# Antibody Fv substitutions against an AlpA family regulator

The target was an AlpA family transcriptional regulator from Micromonospora, possibly a single domain of it.

Target sequence: MSEQGRPAEPEWTTEQVLAWLAEQGRKISRDTWHGYVSRGQAPKPARHVGRTPVWDPGAVERWHAAARRTRAS

Starting Fv, each chain numbered sequentially: VH: EVQLQQSGPELVKPGASVKISCKASGYTSPDDVINWVKQSHGKNLEWIGLIEMENGNTRYNQKFKGKATLTVDKSSRTAYMELLSLTSEDSAVYYCARSLLDFYPLNVWGAGTTVTVSS VL: DIQMTQTTSSLSASLGDRVTISCRASQDIELKLHWYQQKPDGTVNLLIFYANLRKSGVPSRFSGSGSGTDYSLTISNLEQEDIATYFCQQSKSFPLTFGGGTKLEIK

Structure prediction before any mutation:
């Protein structure tokens, strides 16, 4: 739940997404991540800072949790 | 997760050498890197260097070249640091710490090994 | 070498307080900044990596912020177990370098 009245969590750069996934045991390359995003297999960027995409942390976390259940089988 | 177990404290004389160990247990990844960090006076942390567990490749802080030698025994999953030509400046606590690859954070630390060089 | 500066060497605060620990790099480190907690017994734990990512298991009262050369660690609702020395560390380039540490005491 995005709680009303709370400041938004800092959005993540690609590099932060990759580092976070690695910490979860899911090391992937930048090219692999970009491929997932372009094919709709990972969350879309929440917005861009200039030309640089950033992601909502919650979306990445939920995506990882869902994908982990599927891939861990 | 991985756990790092370091060898016990060392009391040594100036001019001697010492070899301390860092054994990885609990998990392993071919991308594991063991970093070594010196803490002087309970304060300052200095990165000494790193060794890749899978292949033994090393990288050193220039400050510690000639002082420290890093090796690994892959079969026992143990990294070693040898300190040469000890002086009182080498008295410190030495940590090993694991990272997943070279530039990743040090996400697991050993308990530290105290080296005391008596003058 | 990239110099990391923590200008506050020690800090005293009360339980329940919110404290902020600062860390400055001598050049842009592109969010490659990590925070470690060293307990009085010498135990070292990673808290925050890449400026604002919390390691699994770290309480949400720990948060990181900053970019470029200026970074901060914030501890809200301070607890007794937070007595420790906090170090920042950059991983932009070798050699890896640490700040001088900020010792947090509860008064």
């Amino acid at each position: 739940m995005s709680e009303q009245g709370r400041p938004a969590e800092p959005e993540w750069t690609t590099e932060q997404v990759l580092a976070w996934l690695a910490e979860q045991g899911r090391k992937i390359s930048r090219d692999t991540w970009h491929g997932y995003v372009s094919r709709g297999q990972a969350p879309k960027p929440a917005r861009h800072v200039g030309r640089t995409p950033v992601w909502d942390p919650g979306a990445v976390e939920r995506w990882h949790a869902a994908a982990r259940r599927t891939r861990a089988s | 997760e991985v756990q790092l177990q370091q060898s016990g404290p060392e009391l040594v004389k100036p001019g001697a050498s010492v070899k301390i160990s860092c054994k990885a247990s609990g998990y392993t990844s071919p991308d594991d890197v063991i970093n070594w960090v010196k803490q002087s006076h309970g304060k300052n942390l200095e990165w000494i260097g790193l060794i890749e567990m899978e292949n033994g490749n090393t990288r050193y802080n220039q400050k510690f070249k000639g002082k420290a030698t890093l090796t690994v025994d892959k079969s026992s999953r143990t990294a070693y640091m040898e300190l040469l030509s000890l002086t009182s400046e080498d008295s410190a606590v030495y940590y090993c710490a694991r990272s997943l690859l070279d530039f990743y954070p040090l996400n697991v630390w050993g308990a530290g090994t105290t080296v005391t060089v008596s003058s | 070498d990239i110099q990391m500066t923590q200008t506050t060497s020690s800090l005293s605060a009360s339980l329940g307080d919110r404290v902020t620990i600062s860390c400055r790099a001598s050049q842009d480190i592109e969010l490659k900044l990590h925070w470690y907690q060293q307990k009085p017994d010498g135990t070292v734990n990673l808290l925050i990596f890449y400026a604002n990512l919390r390691k699994s298991g770290v309480p949400s009262r720990f948060s990181g912020s900053g970019s470029g050369t200026d970074y901060s660690l914030t501890i809200s609702n301070l607890e007794q177990e937070d007595i420790a020395t906090y170090f920042c560390q950059q991983s932009k380039s070798f050699p890896l370098t640490f700040g001088g540490g900020t010792k947090l005491e509860i008064k």

Binding was never measured, and all structures and effects below were computed.

## Light L53F

Light Leu53, in CDR-L2, rested against target Trp12, Gln16 and Trp20. Phenylalanine here was predicted to weaken binding greatly, and the mutant was not kept. No reliable binding pose emerged, perhaps because a rigid ring was too bulky beside the two tryptophans.

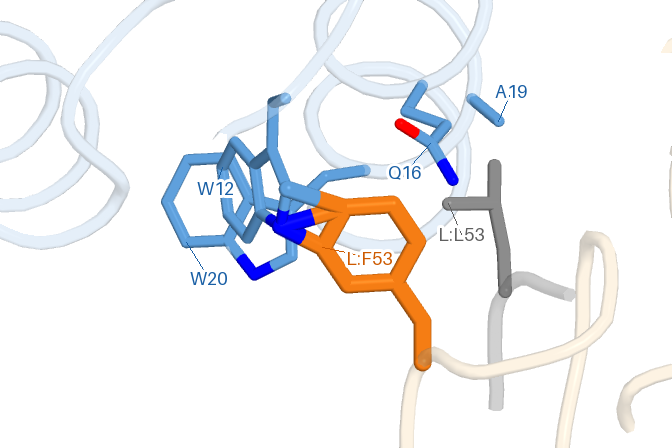
Light L53F by target Trp12, Gln16, Ala19 and Trp20, with the old side chain gray, the new one orange and the target blue. Each close-up shows one of several predicted models, with close polar atoms joined by dashes; the discussion ignores those that don't recur across predictions.

## Heavy L101Y and light K32E

Heavy Leu101, in CDR-H3, grazed target Lys27, while light Lys32, in CDR-L1, formed a salt bridge with target Glu15. The pair was expected to reduce affinity sharply and was dropped. The complex could not be modelled with confidence. Repulsion from Glu15 was a plausible cause, though the larger tyrosine may have contributed.

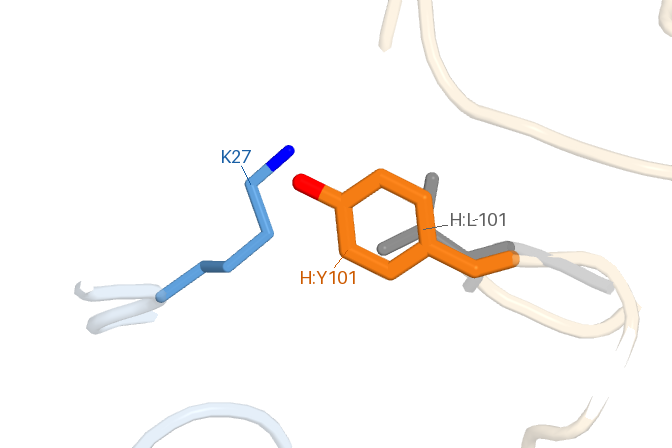
Heavy L101Y near target Lys27, overlaid on the parent's pose.

## Heavy D31T and light N52P

Heavy Asp31, in CDR-H1, made a salt bridge with target Lys27. Light Asn52 touched target Pro10 and hydrogen-bonded to Gln16. Replacing both was expected to hurt, so the parent sequence stayed. The threonine still touched Lys27, but the proline only brushed Gln16. A new hydrogen bond from heavy Asn107 to target Glu23 apparently could not offset two lost polar interactions.

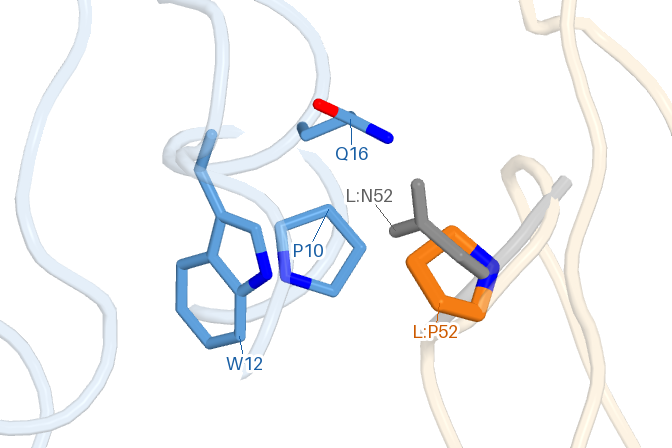
Light N52P with target Pro10, Trp12 and Gln16.

## Heavy D31Q and light L96P

This mutant replaced heavy Asp31, the partner of target Lys27, and light Leu96, a CDR-L3 residue with no stable target contact. It was predicted to strengthen binding and became the parent sequence. Neither new residue held a steady contact. Light Ser56 gained a hydrogen bond to target Gln24, while light Lys32 lost its salt bridge. These contacts did not readily explain the gain.

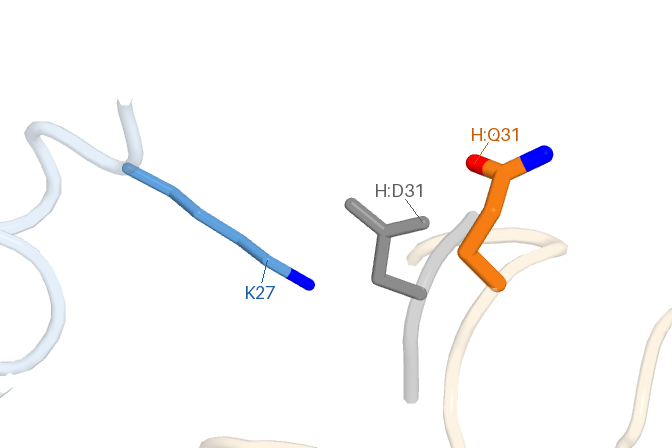
Heavy D31Q near target Lys27.

## Heavy L101V and light Y50W

Heavy Leu101 now lay against target Ala19, Ala22 and Lys27. Light Tyr50 touched target Glu15 and Gln16, with a backbone hydrogen bond to the latter. A large drop in affinity was expected, and neither substitution was kept. The tryptophan preserved those contacts and added Ala19, but the valine barely reached Lys27, and heavy Leu100 left target Ala22. Poorer CDR-H3 packing was the likelier cause.

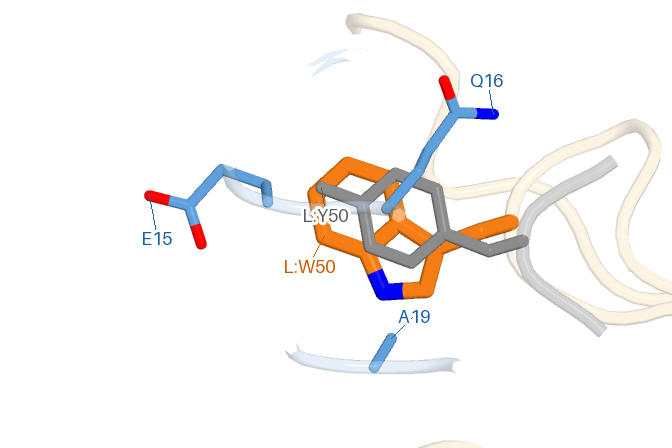
Light Y50W with target Glu15, Gln16 and Ala19.

## Light F49W and light Y50K

Light Phe49, a framework residue, covered target Ala19, Trp20 and Glu23, while light Tyr50 contacted Glu15 and Gln16. The mutant was predicted to weaken binding severely and was discarded. It gave no dependable pose. Enlarging one ring and removing the other may have spoiled the fit against the target's helix.

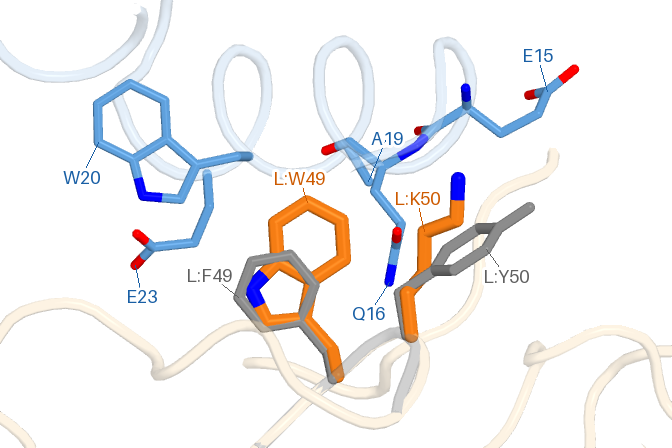
Light F49W/Y50K overlaid on the parent's pose, with target Glu15, Gln16, Ala19, Trp20 and Glu23.

## Heavy P105Y

Heavy Pro105, in CDR-H3, had no lasting target contact. Tyrosine here was expected to enhance affinity and was carried forward. It leaned on target Glu23 and hydrogen-bonded to it, probably by offering reach and a donor group that proline lacked. Heavy Phe103 gained packing on target Leu18 and Ala19, and heavy Gln31 bonded to Lys27. In exchange, heavy Leu101 lost its packing on Lys27, and light Ser56 lost hydrogen bonds to Glu23.

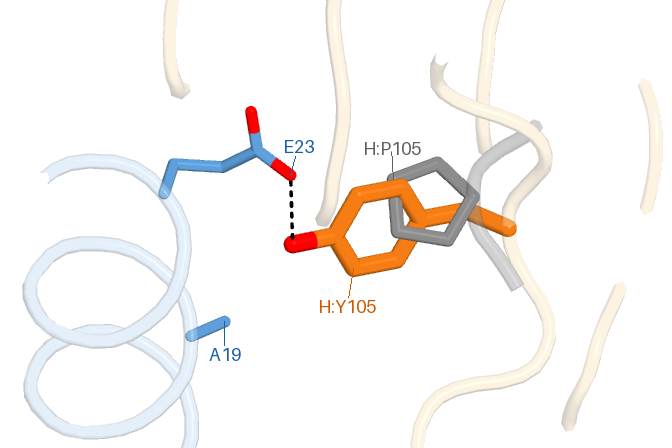
Heavy P105Y with target Ala19 and Glu23.

## Heavy Y105L and light Y50K

Heavy Tyr105 bonded to target Glu23, and light Tyr50 spanned target Glu15, Gln16 and Ala19. Replacing them was expected to hurt badly, and the parent sequence stood. No trustworthy pose was found, possibly because two aromatic contacts went at once.

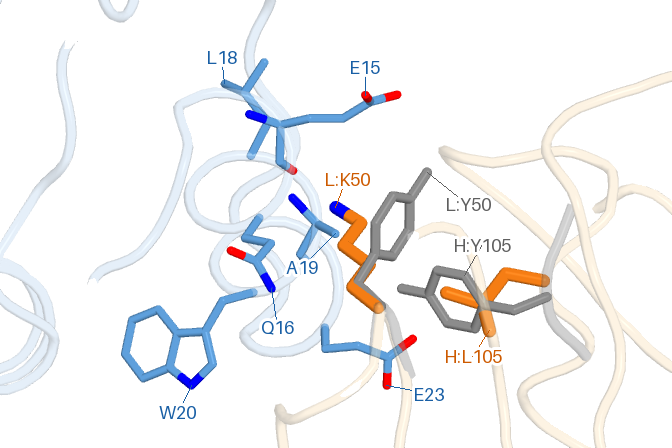
Light Y50K and heavy Y105L overlaid on the parent's pose, with target Glu15, Gln16, Leu18, Ala19, Trp20 and Glu23.

## Heavy Q31D and heavy D102G

Heavy Gln31 touched and hydrogen-bonded to target Lys27, which heavy Asp102 only skimmed. This mutant was predicted to strengthen binding and became the new parent sequence. The restored aspartate touched Lys27 without a salt bridge, and the glycine made no steady contact. Heavy Leu101 gained a backbone hydrogen bond to Lys27, while light Leu53 left target Trp20. Glycine may have let the loop settle, but neither substitution was tested alone.

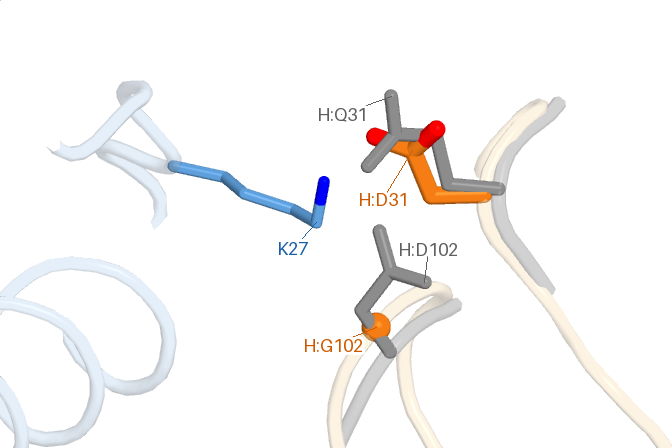
Heavy Q31D/D102G near target Lys27.

## Light F49R

Light Phe49 sat on target Ala19, Trp20 and Glu23. Arginine was expected to reduce affinity drastically and was rejected. The mutant had no reliable pose. Although arginine could in principle pair with Glu23, the neighboring alanine and tryptophan probably required a nonpolar partner.

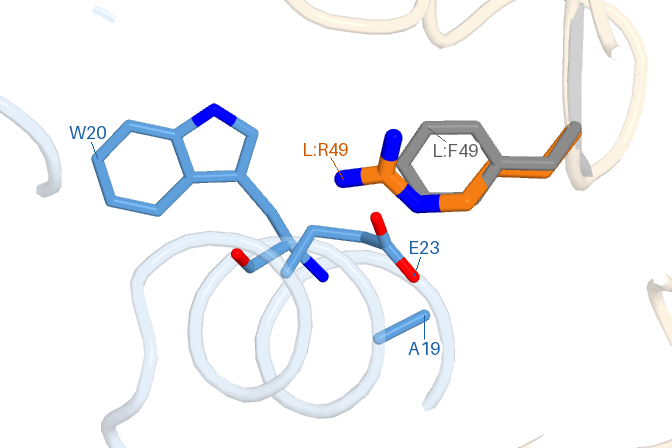
Light F49R overlaid on the parent's pose, with target Ala19, Trp20 and Glu23.

## Heavy Y105A and light K32A

Heavy Tyr105 bonded to target Glu23, and light Lys32 was again paired with target Glu15. Trimming both was predicted to weaken binding, so the parent sequence remained. Neither alanine held a contact, presumably being too short to reach either glutamate. Light Tyr50 also lost its packing on target Gln16, although light Leu53 regained Trp20.

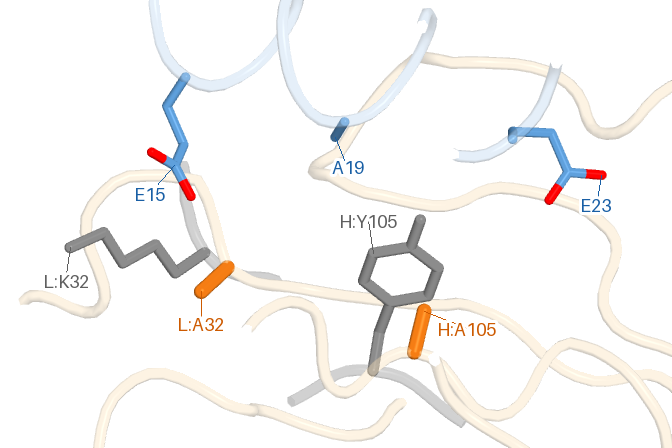
Heavy Y105A and light K32A with target Glu15, Ala19 and Glu23.

## Heavy F103W and heavy Y105I

Heavy Phe103 nestled against target Leu18, Ala19, Ala22 and Lys27, and heavy Tyr105 engaged Glu23. The double mutant was expected to hurt considerably and was set aside. The tryptophan retained only Leu18 and Ala19, the isoleucine had no stable contact, and light Lys32 lost its salt bridge. An oversized ring and a missing hydrogen bond may both have mattered.

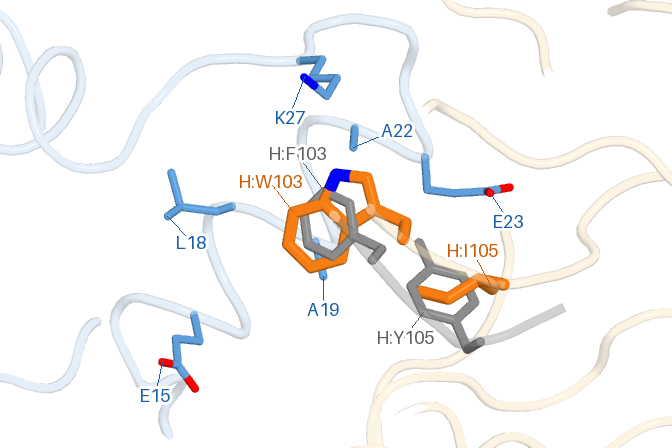
Heavy F103W/Y105I with target Glu15, Leu18, Ala19, Ala22, Glu23 and Lys27.

## Light K32S and light L53E

Light Lys32 paired with target Glu15, and light Leu53 touched target Trp12 and Gln16. Binding was predicted to weaken greatly, and the mutant was not kept. Its pose could not be established. Placing a charge against Trp12 was likely costly, though the lysine was removed too.

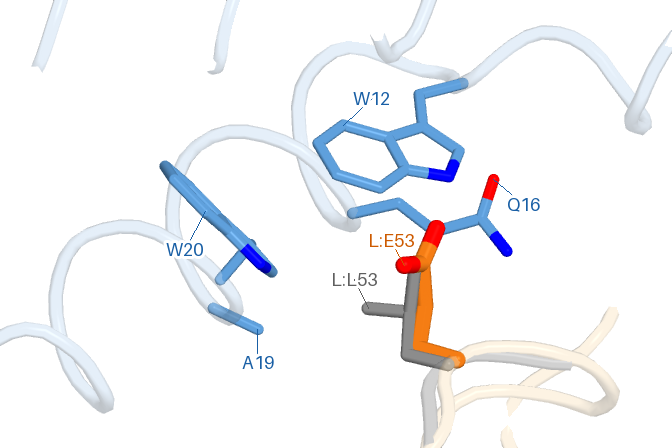
Light L53E overlaid on the parent's pose, with target Trp12, Gln16, Ala19 and Trp20.

## Heavy F103Y and light K32A

Heavy Phe103 contacted target Leu18, Ala19, Ala22 and Lys27, while light Lys32 bridged to Glu15. These substitutions were expected to leave affinity about the same, and the parent sequence was retained. The tyrosine hydrogen-bonded to the Leu18 backbone and kept the other three contacts, while the alanine made none. Either the salt bridge mattered little or the new bond compensated for it.

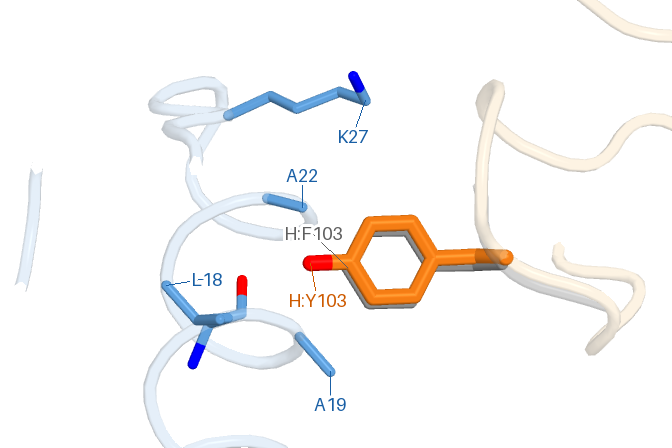
Heavy F103Y with target Leu18, Ala19, Ala22 and Lys27.

## Heavy D31Q and light K55N

Heavy Asp31 touched target Lys27, and light Lys55, in CDR-L2, formed a salt bridge with target Glu23. A steep fall in affinity was expected, and the pair was dropped. The glutamine hydrogen-bonded to Lys27, but the asparagine hardly met Glu23 and the pose shifted. Since earlier parents had tolerated heavy Gln31, losing the lysine was the likelier cause.

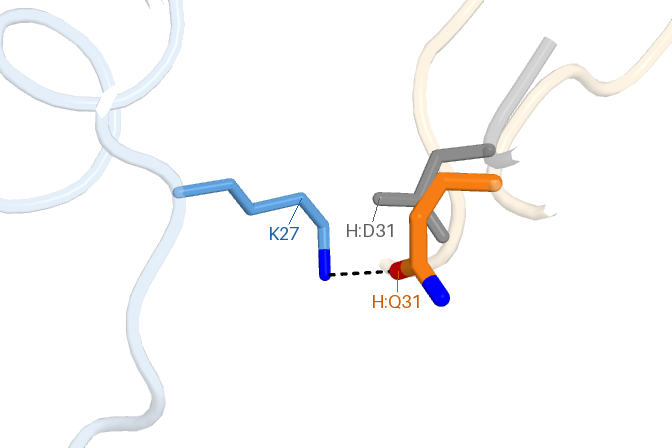
Heavy D31Q beside target Lys27.

## Heavy Y105T

Heavy Tyr105 pressed against target Glu23 and hydrogen-bonded to it. Threonine was predicted to weaken binding and was not adopted. It made no steady contact, and heavy Asn107 also lost its bond to Glu23, though light Lys55 gained packing there and light Leu53 regained target Trp20. A hydroxyl on so short a side chain apparently could not reach the glutamate.

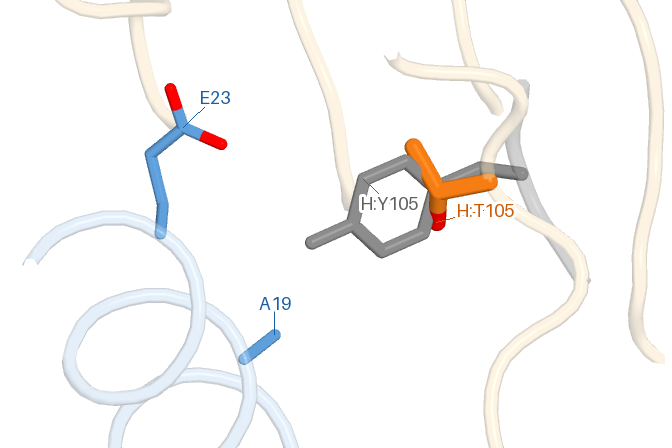
Heavy Y105T with target Ala19 and Glu23.

## Final design

The best design carried heavy D102G/P105Y and light L96P, with heavy position 31 back at aspartate. Its interface was modelled confidently, and it was predicted to bind far more strongly than the starting Fv.

Final sequence: VH: EVQLQQSGPELVKPGASVKISCKASGYTSPDDVINWVKQSHGKNLEWIGLIEMENGNTRYNQKFKGKATLTVDKSSRTAYMELLSLTSEDSAVYYCARSLLGFYYLNVWGAGTTVTVSS VL: DIQMTQTTSSLSASLGDRVTISCRASQDIELKLHWYQQKPDGTVNLLIFYANLRKSGVPSRFSGSGSGTDYSLTISNLEQEDIATYFCQQSKSFPPTFGGGTKLEIK

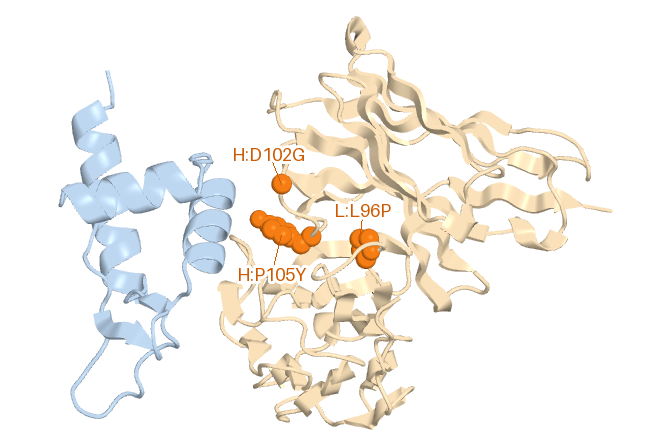
The final complex, with the target pale blue, the Fv pale orange and side chains that differ from the start as orange spheres.

## What the predictions favored

The predictions favored close-fitting, largely nonpolar side chains along the target's helix. Light Phe49 covered Ala19, Trp20 and Glu23, light Tyr50 covered Glu15, Gln16 and Ala19, and light Leu53 met Trp12 and Gln16. Heavy position 103 suited phenylalanine, and possibly tyrosine, over target Leu18 to Ala22.

Target Glu23 favored long donors and positive charge, supplied by heavy Tyr105 and light Lys55 with support from heavy Asn107, although the like charge of heavy Glu1 remained nearby. Light Asn52 bonded to target Gln16, and heavy Leu101 made a backbone bond to Lys27. Salt bridges from heavy position 31 and light position 32 appeared less essential.

The predictions argued against phenylalanine at light 53, arginine at light 49, and short or aliphatic replacements for heavy Tyr105. Mutants with charges at light 50 or 53, valine at heavy 101 or asparagine at light 55 also fared poorly, though each carried a second substitution.